# Shaping a minibinder against a DUF4440 domain protein

A lone histidine, able both to pack against aromatic rings and to form hydrogen bonds, marks this site on a DUF4440 domain-containing protein from Cytophagales. The binder is a 78-residue helical miniprotein. Nothing here was tested at the bench: the structures and all effects on binding are computed.

Target sequence: MFKQVFLVKLLILGCTFMAQAQLAEDIREAAQMYAQANLNEDYELLLDFTYPSVIEHAGGRDAYKKTLIQLNEIQKSRGMKLNEFIIKEPMEHVKAGNEYHAIVPYKMISQVKGGKLSSENTLIAVIAEGKDKWYFIETTSLTEKNLVKVLPTWDHTLTLPLKKAPIYQEDK

Starting binder: MEDIFKQLAELFLFALRGFVPGEVVTDDSIDELDRLYKKLQPKIKNEKVKEFVKWIYEDIKDLMKRWKDAFEKRKKKK

Structure prediction before any mutation:
Amino acid sequence: MFKQVFLVKLLILGCTFMAQAQLAEDIREAAQMYAQANLNEDYELLLDFTYPSVIEHAGGRDAYKKTLIQLNEIQKSRGMKLNEFIIKEPMEHVKAGNEYHAIVPYKMISQVKGGKLSSENTLIAVIAEGKDKWYFIETTSLTEKNLVKVLPTWDHTLTLPLKKAPIYQEDK
Amino acid sequence: MEDIFKQLAELFLFALRGFVPGEVVTDDSIDELDRLYKKLQPKIKNEKVKEFVKWIYEDIKDLMKRWKDAFEKRKKKK
Repeated sequence: MFKQVFLVKLLILGCTFMAQAQLAEDIREAAQMYAQANLNEDYELLLDFTYPSVIEHAGGRDAYKKTLIQLNEIQKSRGMKLNEFIIKEPMEHVKAGNEYHAIVPYKMISQVKGGKLSSENTLIAVIAEGKDKWYFIETTSLTEKNLVKVLPTWDHTLTLPLKKAPIYQEDK
Repeated sequence: MEDIFKQLAELFLFALRGFVPGEVVTDDSIDELDRLYKKLQPKIKNEKVKEFVKWIYEDIKDLMKRWKDAFEKRKKKK
């Protein structure tokens, strides 16, 4: 009796570990697609990966798309070009109600006049339990106070890293 | 109408995927953000979008203040 219960607990632990490894891999794959959407200025793909509540609060898909297009056009007119969007480790994640949330750190490197600009930022990855579609929330302009307004299920056991100022590196 | 999307984009630019290099968050930068928000806010008709833009503005402002403080500490050296 006790040997069988112990064996079942070991099997459950093993299955949980494999599920967590798959979850981390799925998050990484979705984050890489989000990175490519930014690098390629693929607004439709970027919007497909954007958490729907963010789109809703921004005034809808078409309005948000126009805003993103204008953002990129302004950056280009200032001589800025995104060269790298690097998804980083670790991707700490938790189950939050009927969702899974993950911290996804990333680094952007942009060419600017006279050098390069490097910034470290954080995405929140979100998936509803039983679904296969990951969404992202950019946190560059949201604190946890305002994050909960677009993501009311936010579980405070995750902590948003404090956003650091960008680092400028002058060319030789 | 097209001005509103450009102004929204300029607001997001302060959140800074593209802040101009070098340590440039000053009181003048924050005043520019305040002026932009003041011009943008009455143009937004949708109340939910108005609230969202307010949240973004407040969070960007807090972020810029932190970066300004960090930059001033670095300039003091020691």

The histidine is the target's H57, initially met by F52 and W55 on binder helix 3. Binder helix 1 lies along the target helix bearing T67 and L71. Each mutant is built on and compared with the reference, the best design so far. Changes always refer to the binder.

## L8->V and A15->G

What happens when helix 1 takes L8->V and A15->G? Predicted affinity increases, and both changes enter the reference. V8 rests against the target's T67, which leucine only grazed, while G15 loosens the contact alanine made with target S141. A closer fit at T67 may help, though the changes are not tested separately.

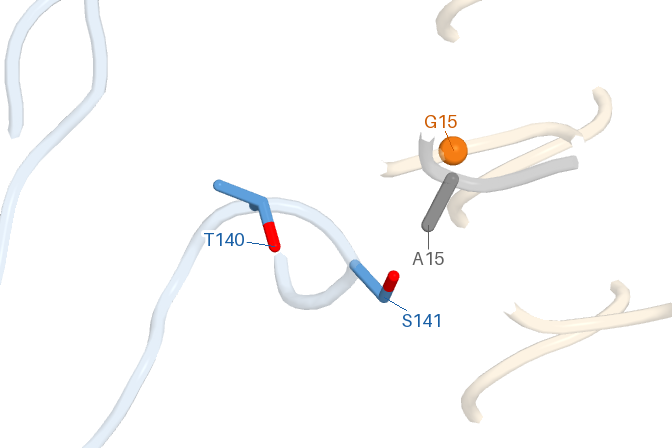
A15->G beside target T140 and S141, with the old side chain gray, the new one orange and target residues blue. Throughout, dashed lines are the polar contacts of just the one model drawn; the text counts only contacts that most of the models share.

## F5->L and I60->T

How does the binder fare with F5->L and I60->T? The pair is predicted to weaken binding greatly. F5 lies against target A63 and K66, whereas L5 just brushes Q70. On helix 3, the smaller, polar T60 keeps little of isoleucine's contact with target S141. Either loss could matter.

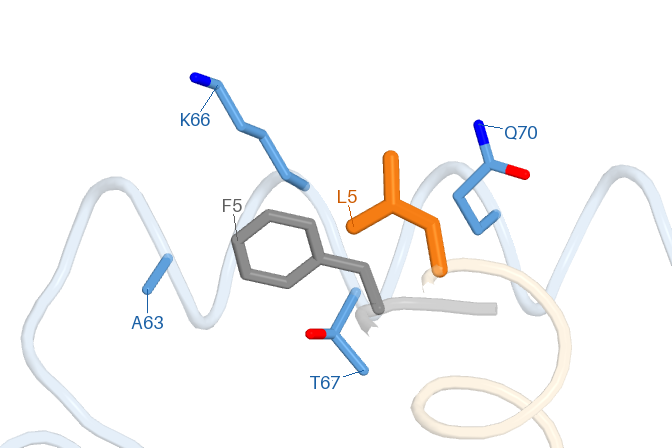
F5->L near target A63, K66, T67 and Q70.

## L13->N and R17->F

What do L13->N and R17->F do together? Predicted affinity stays about level, and neither is kept. N13 still touches target L71 but loses I74, and trades packing against Q75 for a hydrogen bond. F17 extends arginine's contact with target M80 to Q75 and L117. Gains and losses may cancel.

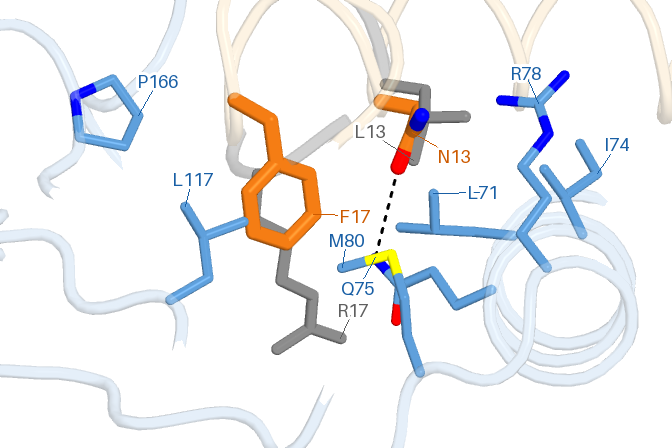
L13->N and R17->F among target L71, Q75, M80 and L117.

## F5->L and I56->F

What if F5->L comes with I56->F? Predicted affinity decreases sharply. The mutant has no reliable docked structure, so its contacts cannot be read. It removes the ring that meets target A63 and K66, and adds one on helix 3 where isoleucine fits against target S141.

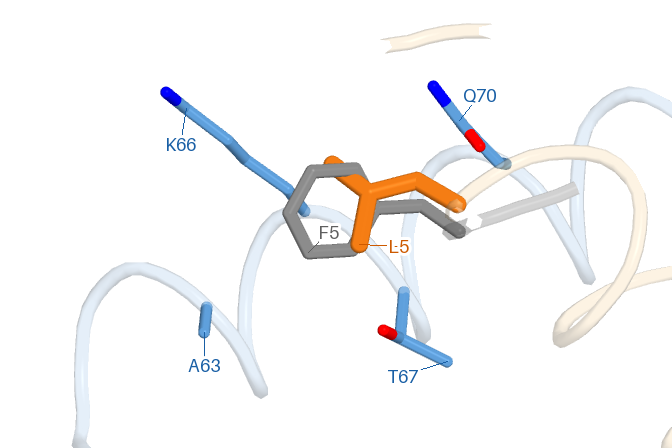
F5->L with target A63, K66, T67 and Q70.

## K48->Y and F71->L

How do K48->Y and F71->L affect helix 3? Binding is predicted to be far weaker, with the binder's placement uncertain. K48 touches target H57 and forms a salt bridge with E56, which neutral tyrosine cannot replace. Binder F71 has no lasting target contact, but could support the fold.

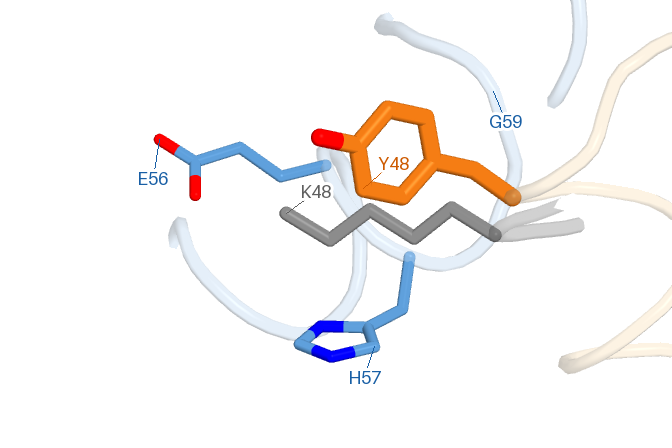
K48->Y beside target E56, H57 and G59.

## I56->Y and R66->M

What follows from I56->Y and R66->M? They are predicted to weaken binding. Y56 still meets target S141, while M66 loses arginine's faint touch on L162. Binder K48 and I60 also lose their packing against the target, suggesting that the bulky tyrosine may displace helix 3.

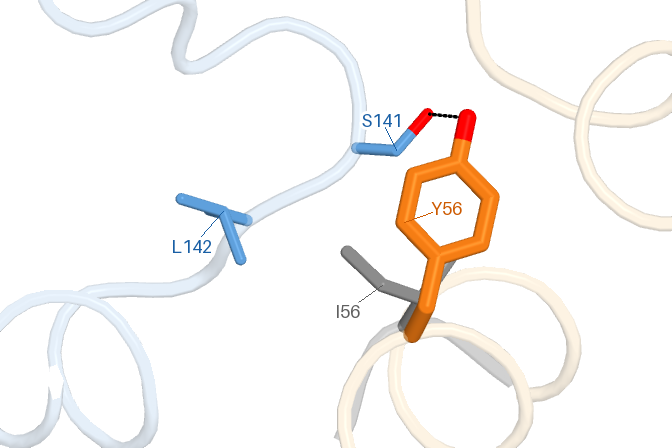
I56->Y next to target S141 and L142.

## F52->L

What does F52->L do alone? Predicted affinity falls steeply, and no dependable complex emerges. F52 sits against target H57, A58 and V150. Leucine is also hydrophobic, so the ring's size and flat face probably matter here.

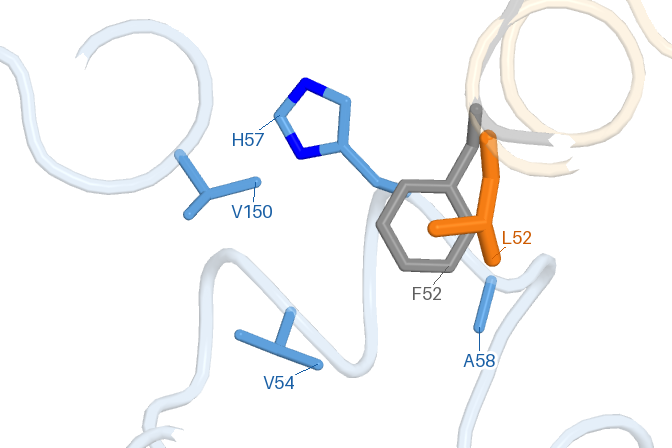
F52->L, laid onto the earlier design's pose, near target V54, H57, A58 and V150.

## R17->F

And R17->F by itself? This change is predicted to strengthen binding and joins the reference. Arginine touches target M80, while phenylalanine also reaches L117 and S119, plausibly a better match for this largely nonpolar patch. The backbone of binder L16 gains hydrogen bonds to target S119 and K163. By comparison, L13->N appears to have offset the benefit earlier.

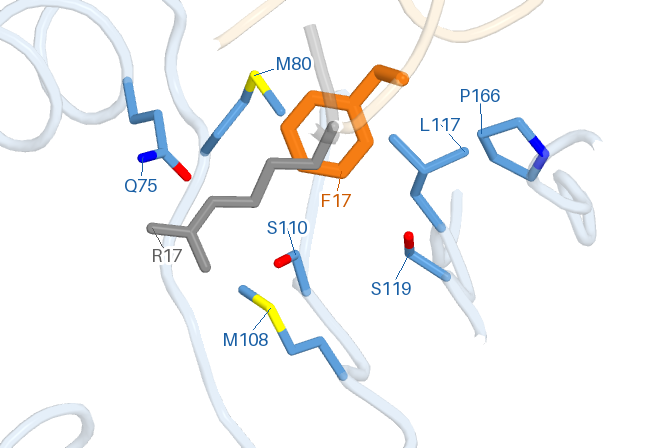
R17->F among target M80, L117, S119 and P166.

## V8->H, G15->H and F19->Y

Where do V8->H, G15->H and F19->Y lead? Predicted affinity drops heavily, and the docking becomes uncertain. V8 meets target T67, and G15 skims T140, S141 and K163, so histidines may crowd both spots. F19, in a binder loop, has no consistent target contact.

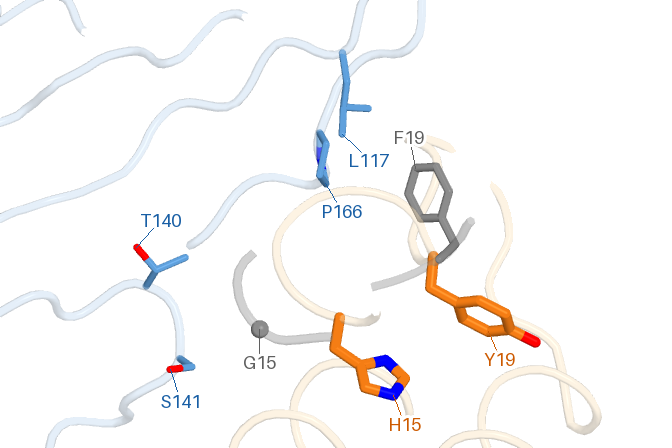
G15->H and F19->Y near target L117, T140, S141 and P166.

## F5->Y and F52->L

What happens when F5->Y accompanies F52->L? Predicted affinity decreases, though less than with F52->L alone on an earlier reference. Y5 preserves the contacts with target A63 and K66. L52 keeps H57 and A58 but loses V150, supporting the idea that this spot needs a ring's reach.

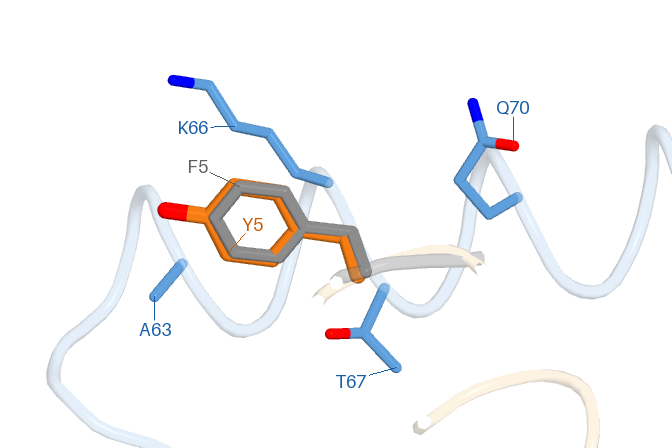
F5->Y against target A63, K66, T67 and Q70.

## A9->Q

What is the effect of A9->Q? It is predicted to weaken binding severely, leaving no trustworthy docked arrangement. Alanine's methyl group sits against target Q70 and L71, and a longer side chain probably lacks room between the helices.

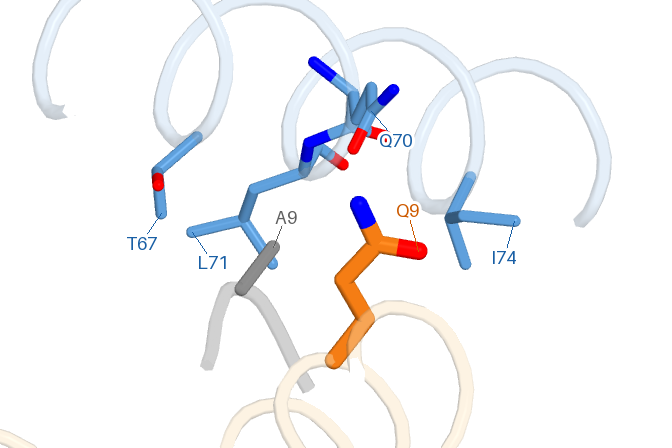
A9->Q facing target T67, Q70, L71 and I74.

## F5->E and I56->L

How about F5->E with I56->L? Predicted affinity increases, and both are carried forward. E5 keeps target A63 and K66 and adds T67. Its charge may suit the nearby lysine, although no salt bridge appears. L56 packs against target S141 and L142, where isoleucine in the reference only grazes S141. The gain cannot be assigned to either alone.

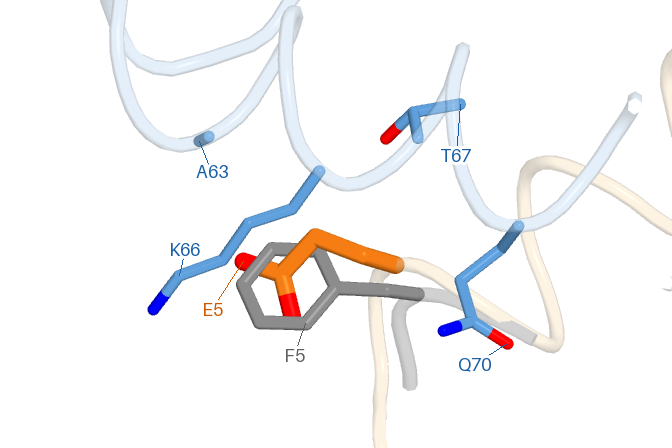
F5->E alongside target A63, K66, T67 and Q70.

## L13->D and V24->A

What comes of L13->D and V24->A? Modelled binding is much weaker. D13 touches target I74 and forms a salt bridge with R78, but gives up leucine's packing on L71 and Q75. The charge pair apparently cannot make up for that. Neither residue at binder loop position 24 holds a target contact.

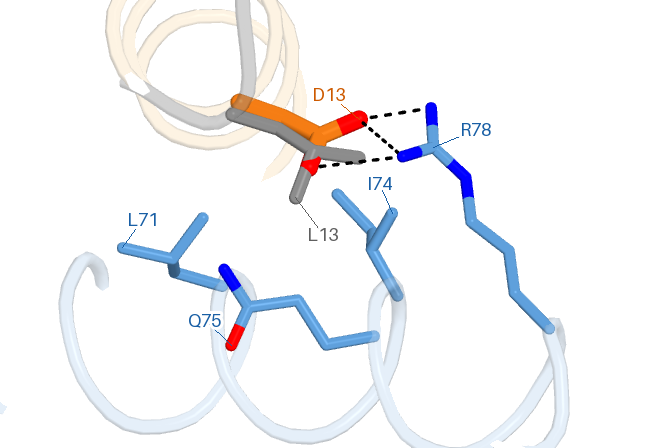
L13->D among target L71, I74, Q75 and R78.

## L13->E and F19->L

What about L13->E with F19->L? Predicted affinity again decreases greatly, this time without a credible complex. Glutamate puts a charge where leucine covers target L71, Q75 and R78. F19 makes no stable target contact, though an effect on the binder's loop remains possible.

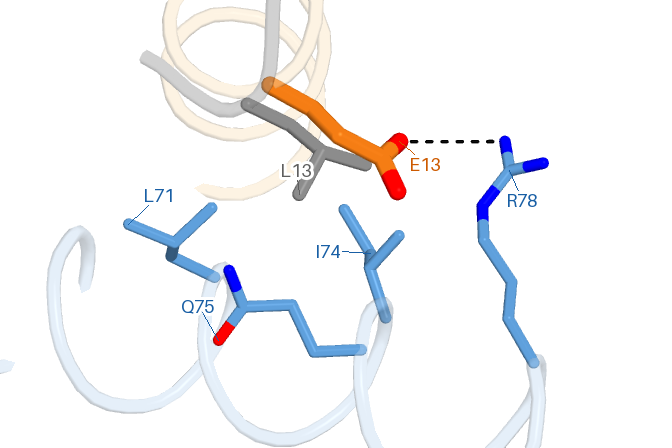
L13->E near target L71, I74, Q75 and R78.

## L16->R, Q41->M and L63->Q

What do L16->R, Q41->M and L63->Q bring? Together they are predicted to strengthen binding, and all pass into the reference. L16 packs against target L71 and T140, with a backbone hydrogen bond to K163. R16 instead hydrogen-bonds to Q75 and forms a salt bridge with E138. Q63 keeps target K163 but loses L162, and position 41 on helix 2 stays clear of the target. Arginine's polar partners offer a plausible, unisolated explanation.

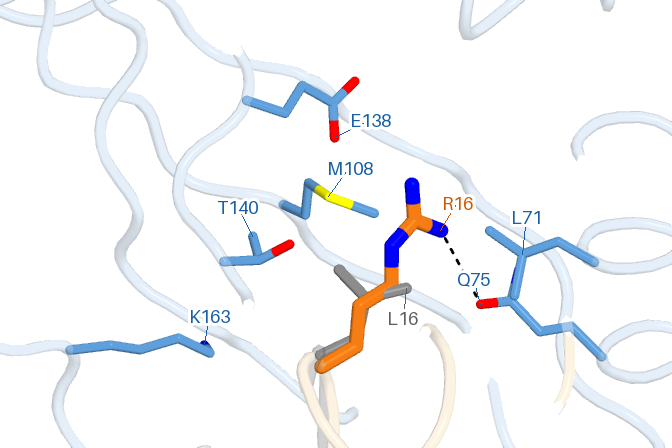
L16->R with target L71, Q75, E138 and T140.

## V8->T, W55->N and I60->N

How does the polar set V8->T, W55->N and I60->N perform? Predicted affinity goes down. T8 keeps target T67, and N60 replaces packing on S141 with a hydrogen bond. N55 hydrogen-bonds to K149 but loses tryptophan's contacts with H57 and V150. The salt bridges of binder R16 and D59 also disappear, so the new bonds seem insufficient compensation.

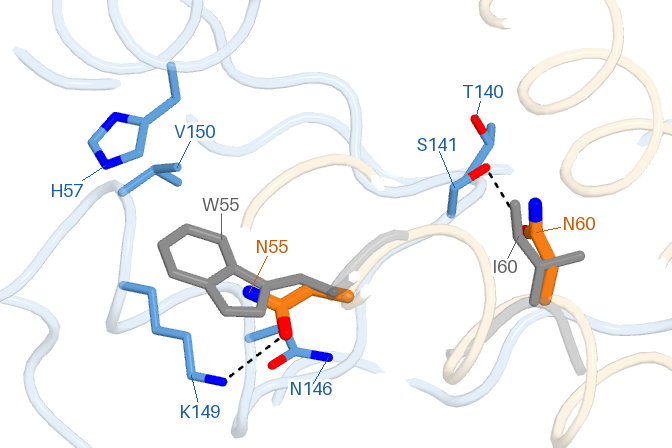
W55->N and I60->N near target H57, S141, N146, K149 and V150.

## A9->L and L56->I

What results from A9->L and L56->I? A large loss of affinity is predicted, with no convincing placement of the binder. Leucine, like glutamine, may overfill alanine's space against target T67, Q70 and L71. Position 56 also gives up the leucine that reaches target L142.

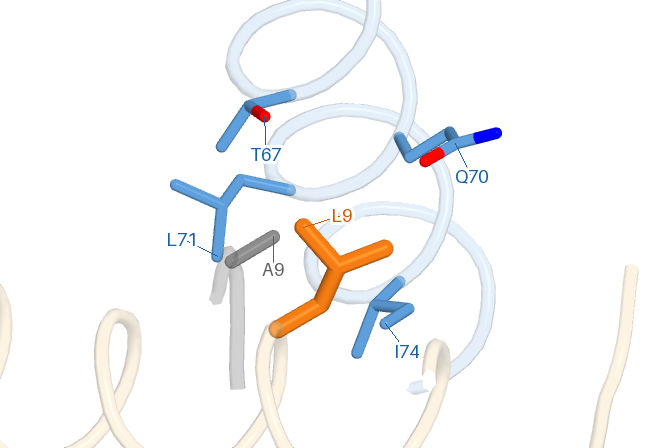
A9->L facing target T67, Q70, L71 and I74.

## E5->D, V49->Y and D59->F

How do E5->D, V49->Y and D59->F fare? They are predicted to weaken binding drastically, and the complex is unresolved. D59 hydrogen-bonds to target T143 and N146 and pairs with K145, which phenylalanine's side chain cannot do. D5 shortens the side chain meeting target A63, K66 and T67, while Y49 adds bulk near H57, A58 and G59. Any could contribute.

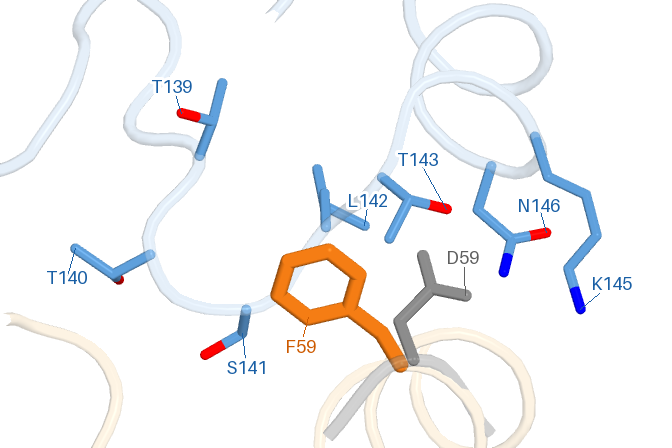
D59->F, laid onto the earlier design's pose, beside target L142, T143, K145 and N146.

## What this target wants

The best design overall carries F5->E, L8->V, A15->G, L16->R, R17->F, Q41->M, I56->L and L63->Q. Its interface is modelled with confidence, and its predicted binding is far stronger than the starting binder's.

Final binder: MEDIEKQVAELFLFGRFGFVPGEVVTDDSIDELDRLYKKLMPKIKNEKVKEFVKWLYEDIKDQMKRWKDAFEKRKKKK

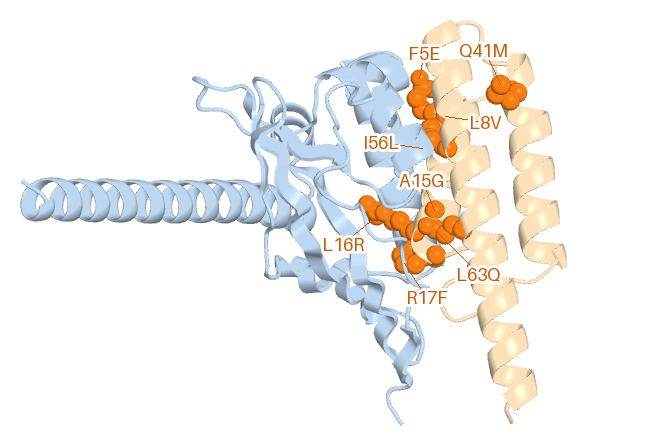
The final complex, with the target pale blue, the binder pale orange and side chains that differ from the start as orange spheres.

On binder helix 1, the predictions favor compact V8 and A9 against the target's T67 region, leucine at 13 over L71, and phenylalanine at 17 against M80 and L117. E5, G15 and R16, the last paired with target E138, are favored as parts of combined changes.

On helix 3, they favor aromatic F52 and W55 around target H57 and V150, with aliphatic L56 and I60 at S141. K48 supplies the charge for target E56, and D59 the polar bonds to T143, K145 and N146. Binder F12 and W67 also carry the interface but are never varied.

The predictions argue against enlarging position 9, shrinking 52, putting rings at 56 or acids at 13, and trading broad nonpolar contact for an isolated polar bond. The evidence is most direct for positions 9, 17 and 52, each of which is changed alone.